Engineer: An exposed phenylalanine sits on a strand in this site on our target, large ribosomal subunit protein uL18.

The target sequence is: MKSNDIKKKRRLRRKLSVRKEISGTPDKPRMTVTKSLKHIYAQIIDDEQGKTLAFASTLNKDVAEKVTPKTKKIEKSKLVGAAIAKAAIEKNIKKVAFDRNGYLYHGRIKALADAARENGLEF

The starting nanobody is: EVQLVESGGGLVQPGRSLTLSCAASGFSITGYIMGWYRQAPGKQRELVAAIGNKDTFDADSVKGRFTISRDNAKNSIYLQMNSLRPEDTALYYCAAFNAKSYSVDYWGQGTQVTVSS

Folding the sequences together gives this model.
Amino acid sequence: MKSNDIKKKRRLRRKLSVRKEISGTPDKPRMTVTKSLKHIYAQIIDDEQGKTLAFASTLNKDVAEKVTPKTKKIEKSKLVGAAIAKAAIEKNIKKVAFDRNGYLYHGRIKALADAARENGLEF
Amino acid sequence: EVQLVESGGGLVQPGRSLTLSCAASGFSITGYIMGWYRQAPGKQRELVAAIGNKDTFDADSVKGRFTISRDNAKNSIYLQMNSLRPEDTALYYCAAFNAKSYSVDYWGQGTQVTVSS
């Protein structure tokens, strides 16, 4: 009867105690994702310089042009994943450290990551 | 010379509001995705809000409290920050994202926001 409360408390404790920062380097920059109800974005960051090396989102025109009212959120995530990978490859970035930004690895986050891998990004 | 110049930062009490401005010179923001980043001491830089033509994005940490807007005629963007909290304390940067190259072309130098009693 207290199982759900204990489970919730343990999950929160794990989140706080395992809150680690994945740090990007010039040779293996950090790819992080953030999502909202309508949008998802990915960026590749050189944490040593504090600079974003590549950025892709559902706000980018060529991604938005492929989106219709019927386009599912998972499909939008795949489009962004493909876009960030292609942008990275064009900049000679092949390897990244993937930072889920506290999100679980499934659904939209997994879809973005899978598409990025399919388009040449290693992580 | 291309510049993004942030202004409007300062010291405010928790629960109050603040409006940041970012004025661009040397280029037109029309056609860019514009955004606000923040970086607290010892933390990694994070995107807090972005705006394309009309569509906006805001991070979960600021959802419902911060609103980004743009005025292409004034070559400027804004961040309305409501219900400020101590964890919003950071250096806030303006950025111009190139939608074709998927990169940030320009960064501002930042404006400090401090939320403290």
């Amino acid at each position: 009867m207290k199982s759900n409360d204990i489970k919730k408390k343990r999950r929160l404790r794990r989140k706080l105690s395992v809150r680690k920062e994945i740090s990007g380097t010039p040779d293996k920059p950090r790819m992080t994702v953030t999502k909202s109800l309508k949008h998802i974005y990915a960026q590749i960051i050189d944490d040593e310089q504090g600079k974003t090396l590549a950025f892709a989102s559902t706000l980018n025109k060529d991604v938005a042009e492929k989106v219709t009212p019927k386009t599912k959120k998972i499909e939008k995530s795949k489009l962004v994943g493909a876009a960030i990978a292609k942008a990275a490859i064009e900049k000679n970035i092949k390897k990244v450290a993937f930072d889920r930004n506290g999100y679980l690895y499934h659904g939209r986050i997994k879809a973005l990551a899978d598409a990025a891998r399919e388009n040449g990004l290693e992580f | 010379e291309v510049q993004l110049v942030e202004s409007g930062g300062g010291l405010v009490q928790p629960g109050r509001s603040l409006t940041l401005s970012c004025a661009a010179s040397g280029f037109s923001i029309t056609g860019y995705i514009m955004g606000w980043y923040r970086q607290a001491p010892g933390k990694q830089r994070e995107l807090v809000a972005a705006i394309g033509n009309k569509d906006t994005f805001d991070a979960d940490s600021v959802k419902g409290r911060f609103t980004i807007s743009r005025d292409n005629a004034k070559n400027s963007i804004y961040l309305q920050m409501n219900s400020l909290r101590p964890e919003d304390t950071a250096l806030y940067y303006c950025a111009a994202f190139n939608a074709k190259s998927y990169s940030v072309d320009y960064w501002g130098q930042g404006t400090q926001v401090t939320v403290s009693s």

How do they meet?

Analyst: That phenylalanine, target F55, meets the binder's CDR3 loop, while CDR2 lies against target H39 and Y41. All structures and binding changes here are computed, not measured. Numbering is sequential along each chain. Each step mutates the parent sequence, the best binder so far, which only an improvement replaces.

Engineer: In CDR3, Y102 pairs its backbone with target F55, touches A56, N60, A83 and A87, and hydrogen-bonds to D62. What does Y102N do?

Analyst: It is predicted to bind worse. No reliable pose emerges; asparagine probably cannot cover the surface the ring occupies.

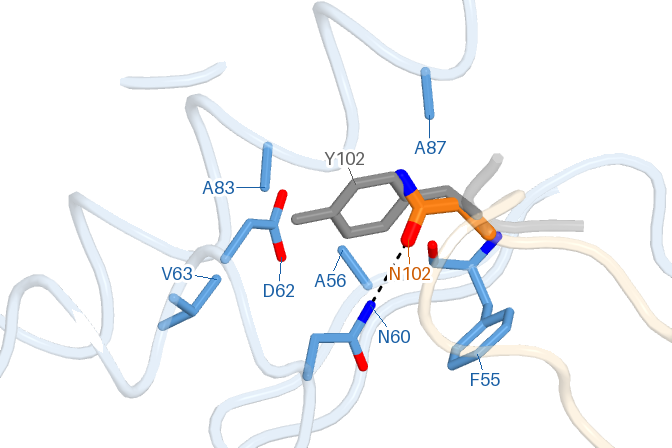
Y102N, with the old side chain gray, the new one orange, and target residues including F55, D62 and A87 blue. Only one of the repeated predictions is pictured each time, with dashes for its possible hydrogen bonds; the description keeps to bonds found in a majority of the models.

Engineer: Take I51W and D58Q in CDR2, with F97Y and Y102W in CDR3. I51 and D58 graze target L59 and S36, while both old rings touch target F55.

Analyst: The set is predicted to be strongly deleterious, and its placement is uncertain. Added bulk may crowd the interface, but no single mutation can be blamed.

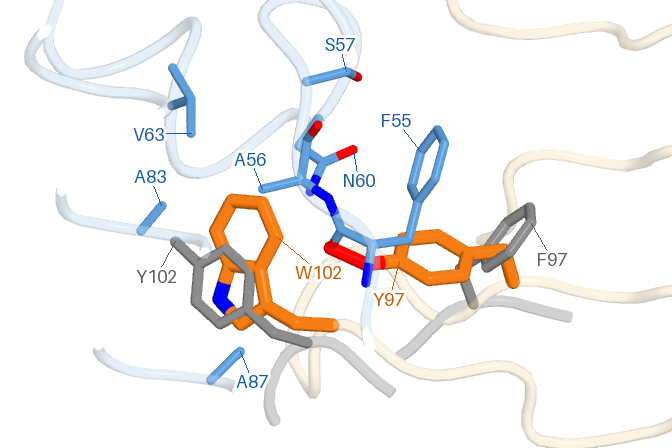
Y102W and F97Y near target F55, N60 and A87.

Engineer: And S103Q? This CDR3 serine only brushes target L53, F55 and K91.

Analyst: It is predicted to be neutral. Glutamine rests against target K91 while binder Y102 loses its packing against target D62, perhaps an even trade.

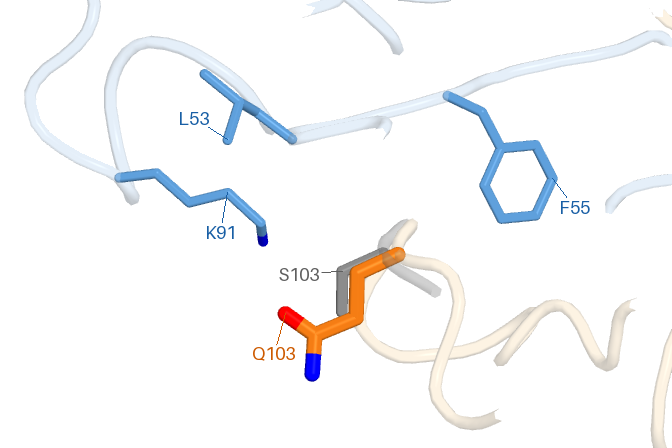
S103Q beside target L53, F55 and K91.

Engineer: In CDR2, F57 lies against target T34, K35, S36 and Y41. What about F57L?

Analyst: Predicted binding is about the same. Leucine settles against target H39 and Y41, suggesting that a nonpolar side chain can serve here without a ring.

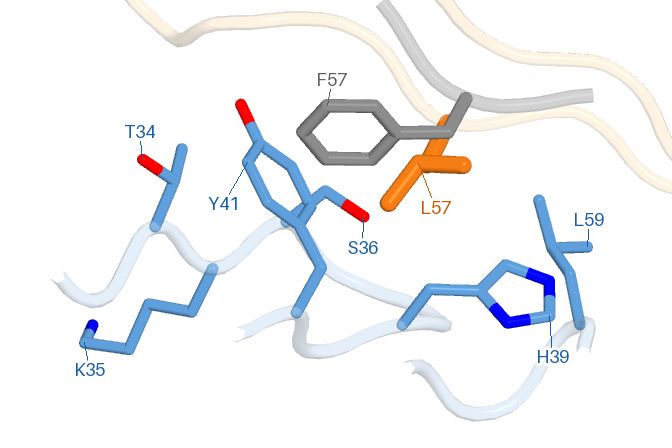
F57L among target K35, S36, H39 and Y41.

Engineer: Suppose D55H, F57H, D58H and F97V come together. The old CDR2 residues lie along target H39, Y41 and S36, and F97 covers target F55.

Analyst: That design is far less likely to bind, by the model, and has no dependable pose. Polar histidines and a small valine may remove too much nonpolar packing.

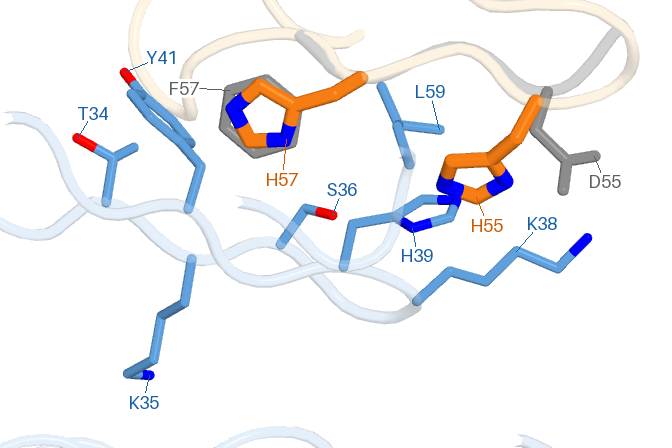
F57H and D55H, laid onto the earlier design's pose, near target K35, H39 and Y41.

Engineer: A99 in CDR3 hydrogen-bonds through its backbone to target N60. How does A99S fare?

Analyst: It is predicted to bind better and becomes the parent sequence. Serine keeps the same bond, so the contacts do not explain the gain.

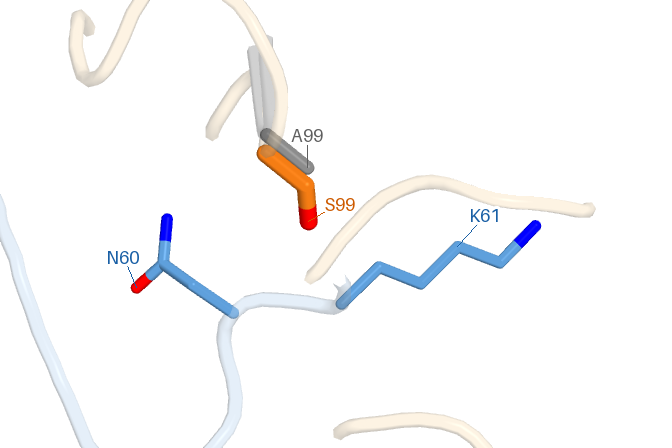
A99S beside target N60 and K61.

Engineer: What about Y102G, removing the ring that lies against target F55, A56, N60, A83 and A87?

Analyst: The mutation is predicted to be deleterious, leaving no clear pose. This parent sequence seems to rely on the ring to seat CDR3.

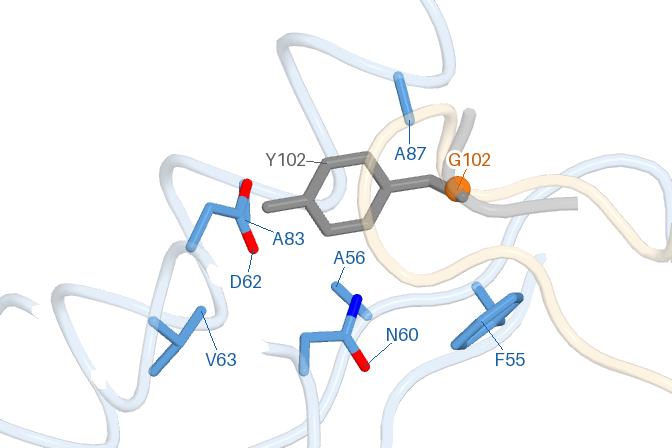
Y102G near target F55, A56, A83 and A87.

Engineer: And S103L, where serine skims target L53 and K91?

Analyst: It is predicted to bind worse. Leucine reaches target K91, but hydrogen bonds from binder S101 to that lysine and from binder D60 to target Y103 disappear. Fitting leucine may shift the binder, at a cost that gains elsewhere do not repay.

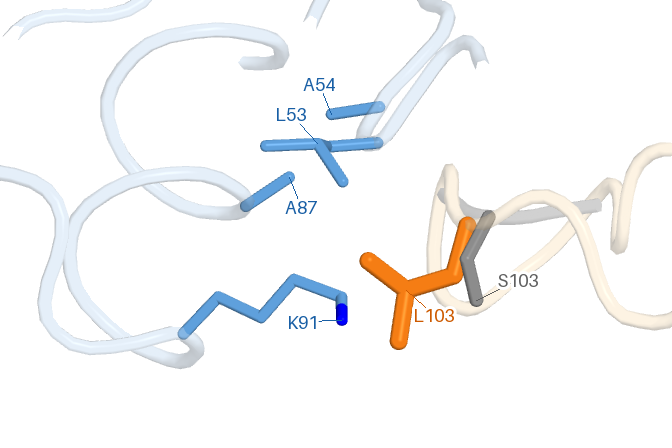
S103L near target L53, A87 and K91.

Engineer: Consider T56S, S99N, S101Q and Y102L. T56 grazes target H39, while the others bond through their backbones to target N60, K91 and F55, respectively.

Analyst: By the model, binding is less likely. N99 gains contact with target K61, and L102 keeps the backbone pairing but packs only against target A87. The lost ring coverage may be the cost, though it is not isolated.

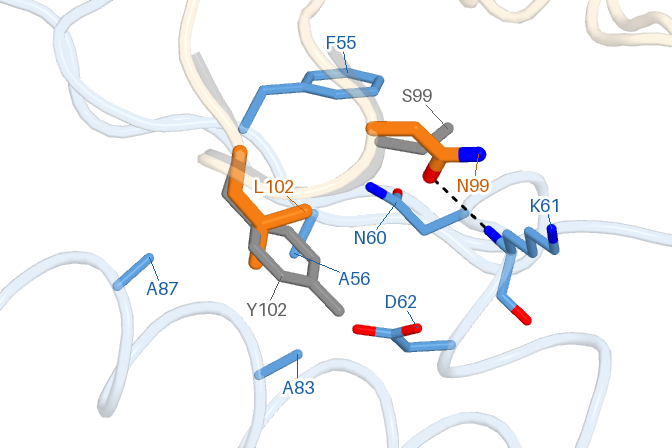
Y102L and S99N near target F55, N60, K61 and A87.

Engineer: F97 rests on target F55. What does F97W do?

Analyst: It is predicted to bind far worse, with no trustworthy placement. The larger indole probably does not fit against target F55.

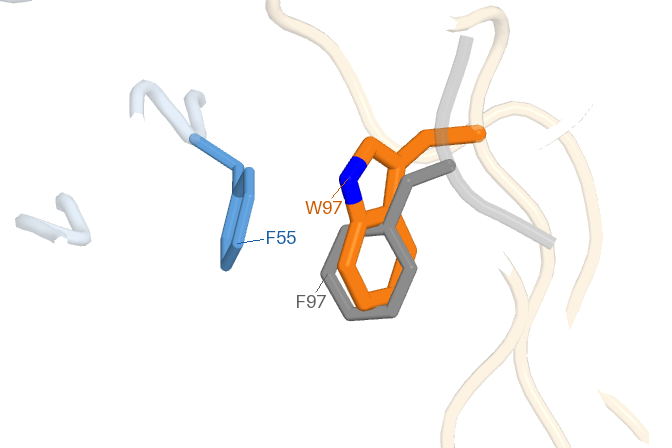
F97W beside target F55.

Engineer: And D55L, where the CDR2 aspartate leans on target H39?

Analyst: That is predicted to be deleterious, and the pose is unresolved. A carboxylate may suit the histidine's surroundings better than a hydrocarbon does.

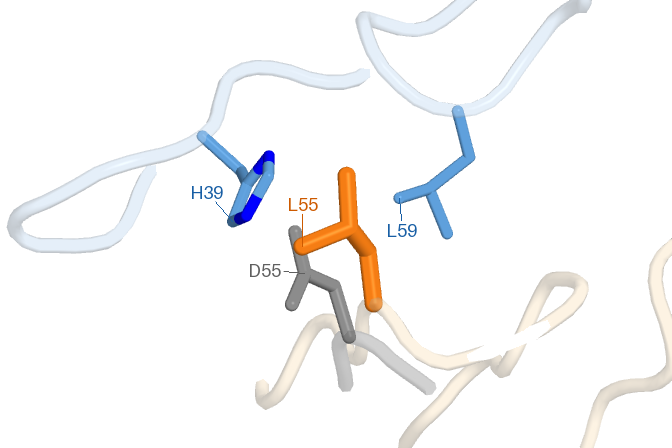
D55L near target H39 and L59.

Engineer: Now take F57L, F97I, K100R and Y102G. F57 touches target Y41, F97 and Y102 touch target F55, and K100 in CDR3 has no lasting partner.

Analyst: Together they are predicted to be beneficial, and all enter the parent sequence. R100 lies along target K61 and forms salt bridges with D62 and E65. L57 meets target H39, Y41 and L59, I97 covers target F55, and G102 keeps the backbone pairing. Alone, Y102G is predicted to be deleterious and F57L neutral, so context matters. Perhaps removing the ring lets arginine reach the acidic patch.

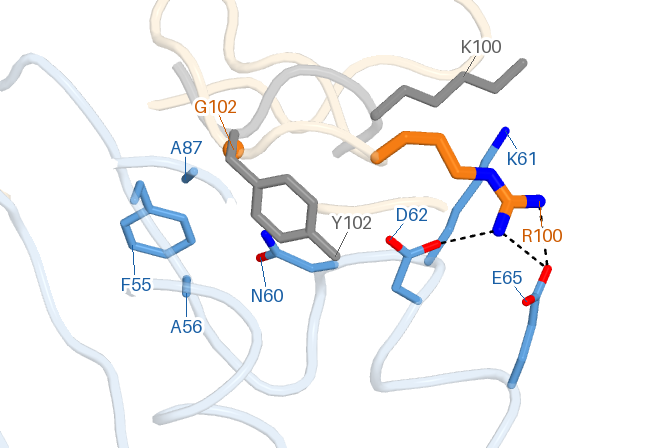
Y102G and K100R near target F55, K61, D62 and E65.

Engineer: S28 in CDR1 makes no consistent contact with the target. What about S28T?

Analyst: Predicted binding hardly moves. Threonine also finds no partner, as expected away from the interface.

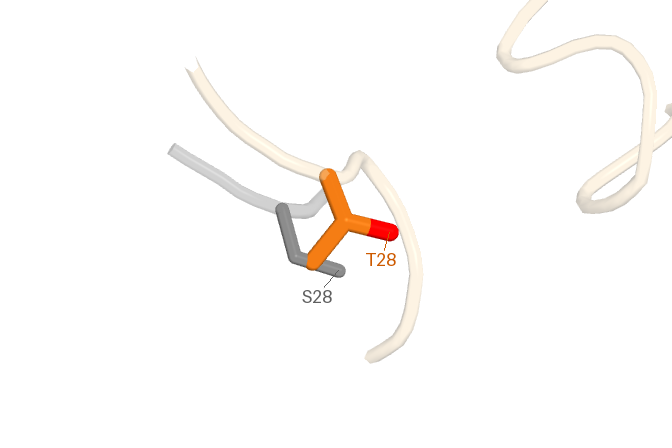
S28T, with no target residue close enough to draw.

Engineer: And G102N? Glycine only pairs its backbone with target F55.

Analyst: The variant is predicted to bind worse. Asparagine adds hydrogen bonds to target N60 and D62, but binder R100 loses its salt bridge to that aspartate. The side chains may compete for it.

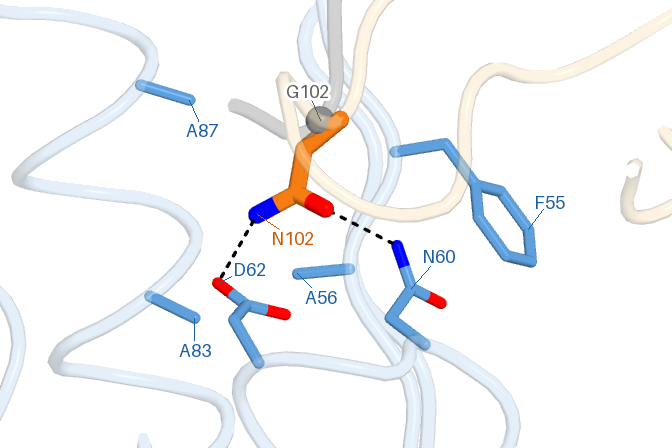
G102N near target F55, N60 and D62.

Engineer: What of D55Y, I97L, S99E and S101Y? D55 brushes target L59, I97 touches target F55, S99 now pairs with target K61, and S101 skims target A87 and E90.

Analyst: The combination is less likely to bind, by the model. E99 forms a salt bridge with target K61, L97 stays on target F55, and the tyrosines reach target V67, A87 and E90. However, binder Y37 and T56 lose hydrogen bonds to target Q43 and H39, so the new bulk may unseat other parts of the interface.

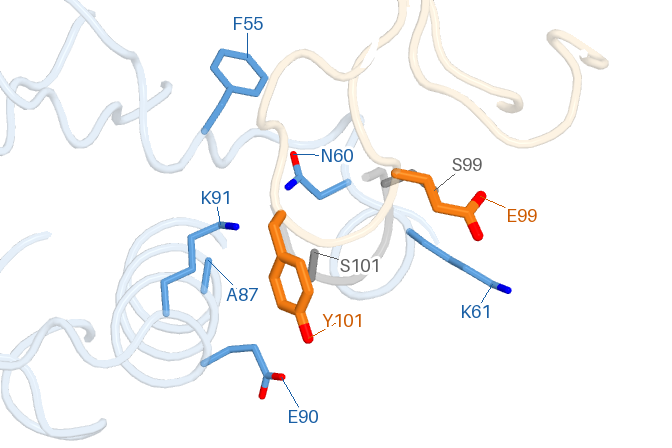
S101Y and S99E near target F55, K61, A87 and E90.

Engineer: Consider I33L in CDR1 with L57V, R100K and G102A. I33 touches target F55, L59 and N60, L57 sits by target Y41, R100 bridges the acids, and G102 pairs with target F55.

Analyst: These are predicted to be deleterious. V57 keeps its partners and A102 reaches target A56, but L33 loses target N60 and K100 forms no salt bridge. Arginine's broad guanidinium may matter beyond its charge, although the mutations are not separated.

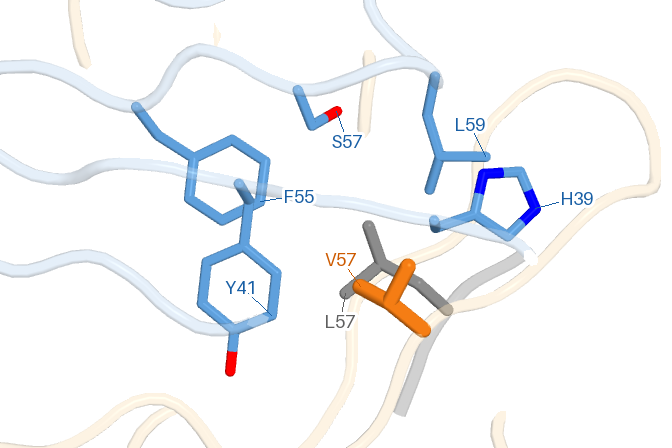
L57V near target H39, Y41 and L59.

Engineer: And L57F, R100D, S101G and G102Y? The old residues meet target Y41, the acidic patch, the edge of E90 and the F55 backbone, respectively.

Analyst: This design is predicted to bind far worse and cannot be placed reliably, despite regaining the original rings. Repulsion between binder D100 and target D62 and E65 is a plausible contributor.

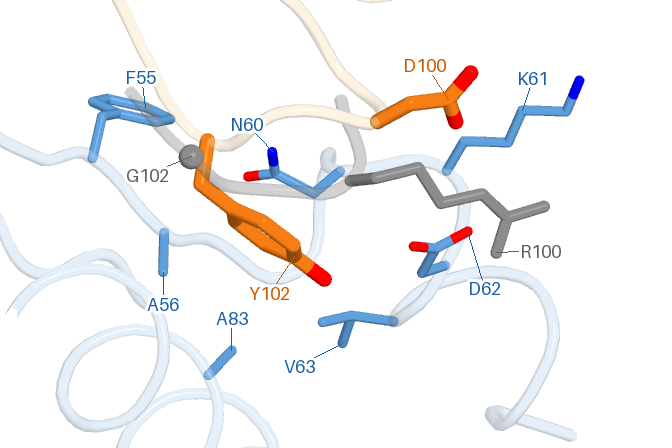
G102Y and R100D near target F55, K61 and D62.

Engineer: V104 in CDR3 sits against target T52. How does V104A do?

Analyst: It is predicted to be neutral, so valine stays. Alanine keeps that contact and pairs its backbone with target L53, suggesting that little bulk is needed here.

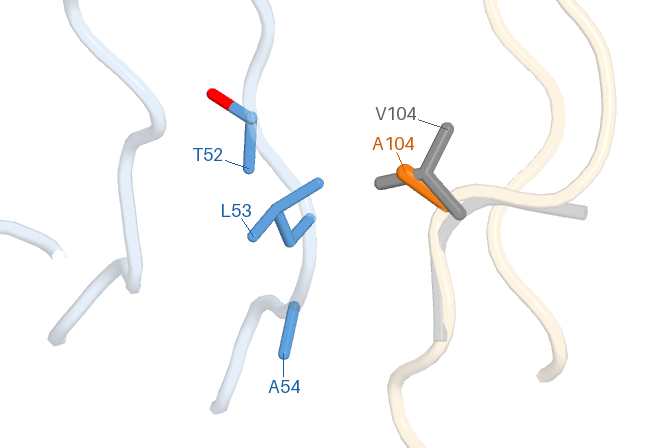
V104A beside target T52, L53 and A54.

Engineer: What about S103I, with serine still only brushing target L53 and K91?

Analyst: It is more likely to bind, by the model, and is carried forward. Isoleucine lies against target E90 and K91, probably along their hydrocarbon stems. Binder V104 gains target L53, while binder I33 loses target F55. Leucine's poorer result comes from a different parent sequence, so either shape or context could explain the contrast.

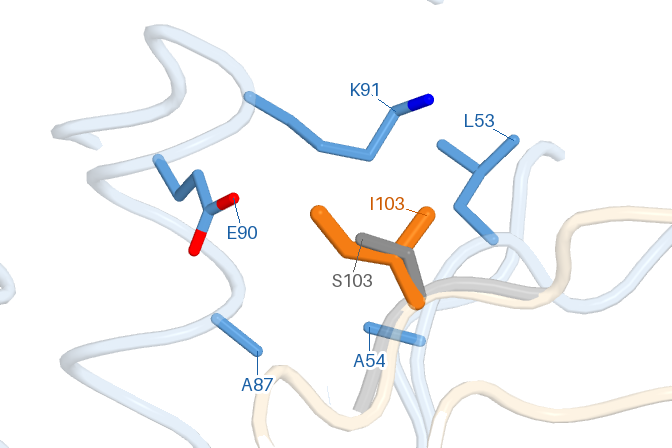
S103I near target L53, E90 and K91.

Engineer: Which design is best overall?

Analyst: The one carrying F57L, F97I, A99S, K100R, Y102G and S103I. It is predicted to bind far better than the start, with a confidently modelled interface.

Its sequence is: EVQLVESGGGLVQPGRSLTLSCAASGFSITGYIMGWYRQAPGKQRELVAAIGNKDTLDADSVKGRFTISRDNAKNSIYLQMNSLRPEDTALYYCAAINSRSGIVDYWGQGTQVTVSS

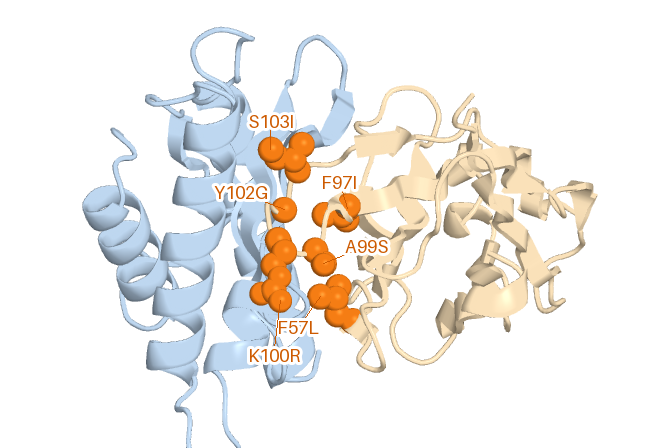
The final complex, with the target pale blue, the binder pale orange and side chains that differ from the start as orange spheres.

Engineer: So what does this target want from a binder?

Analyst: The predictions favor a CDR3 whose backbone pairs with target L53, F55 and K61, through binder positions 104, 102 and 99. They favor serine at 99, and arginine at 100 facing target D62 and E65, together with glycine at 102. Without that arginine, tyrosine does best among the residues tried at 102.

Medium nonpolar side chains suit binder 57 against target H39 and Y41, binder 97 against target F55, and binder 103, as isoleucine, against target E90 and K91. Binder I33, Y37, L47 and W107 supply the surrounding contacts.

The predictions argue against tryptophan at 97, leucine at 55 and, less directly, an acid at 100. They also discourage new contacts that displace existing salt bridges or hydrogen bonds.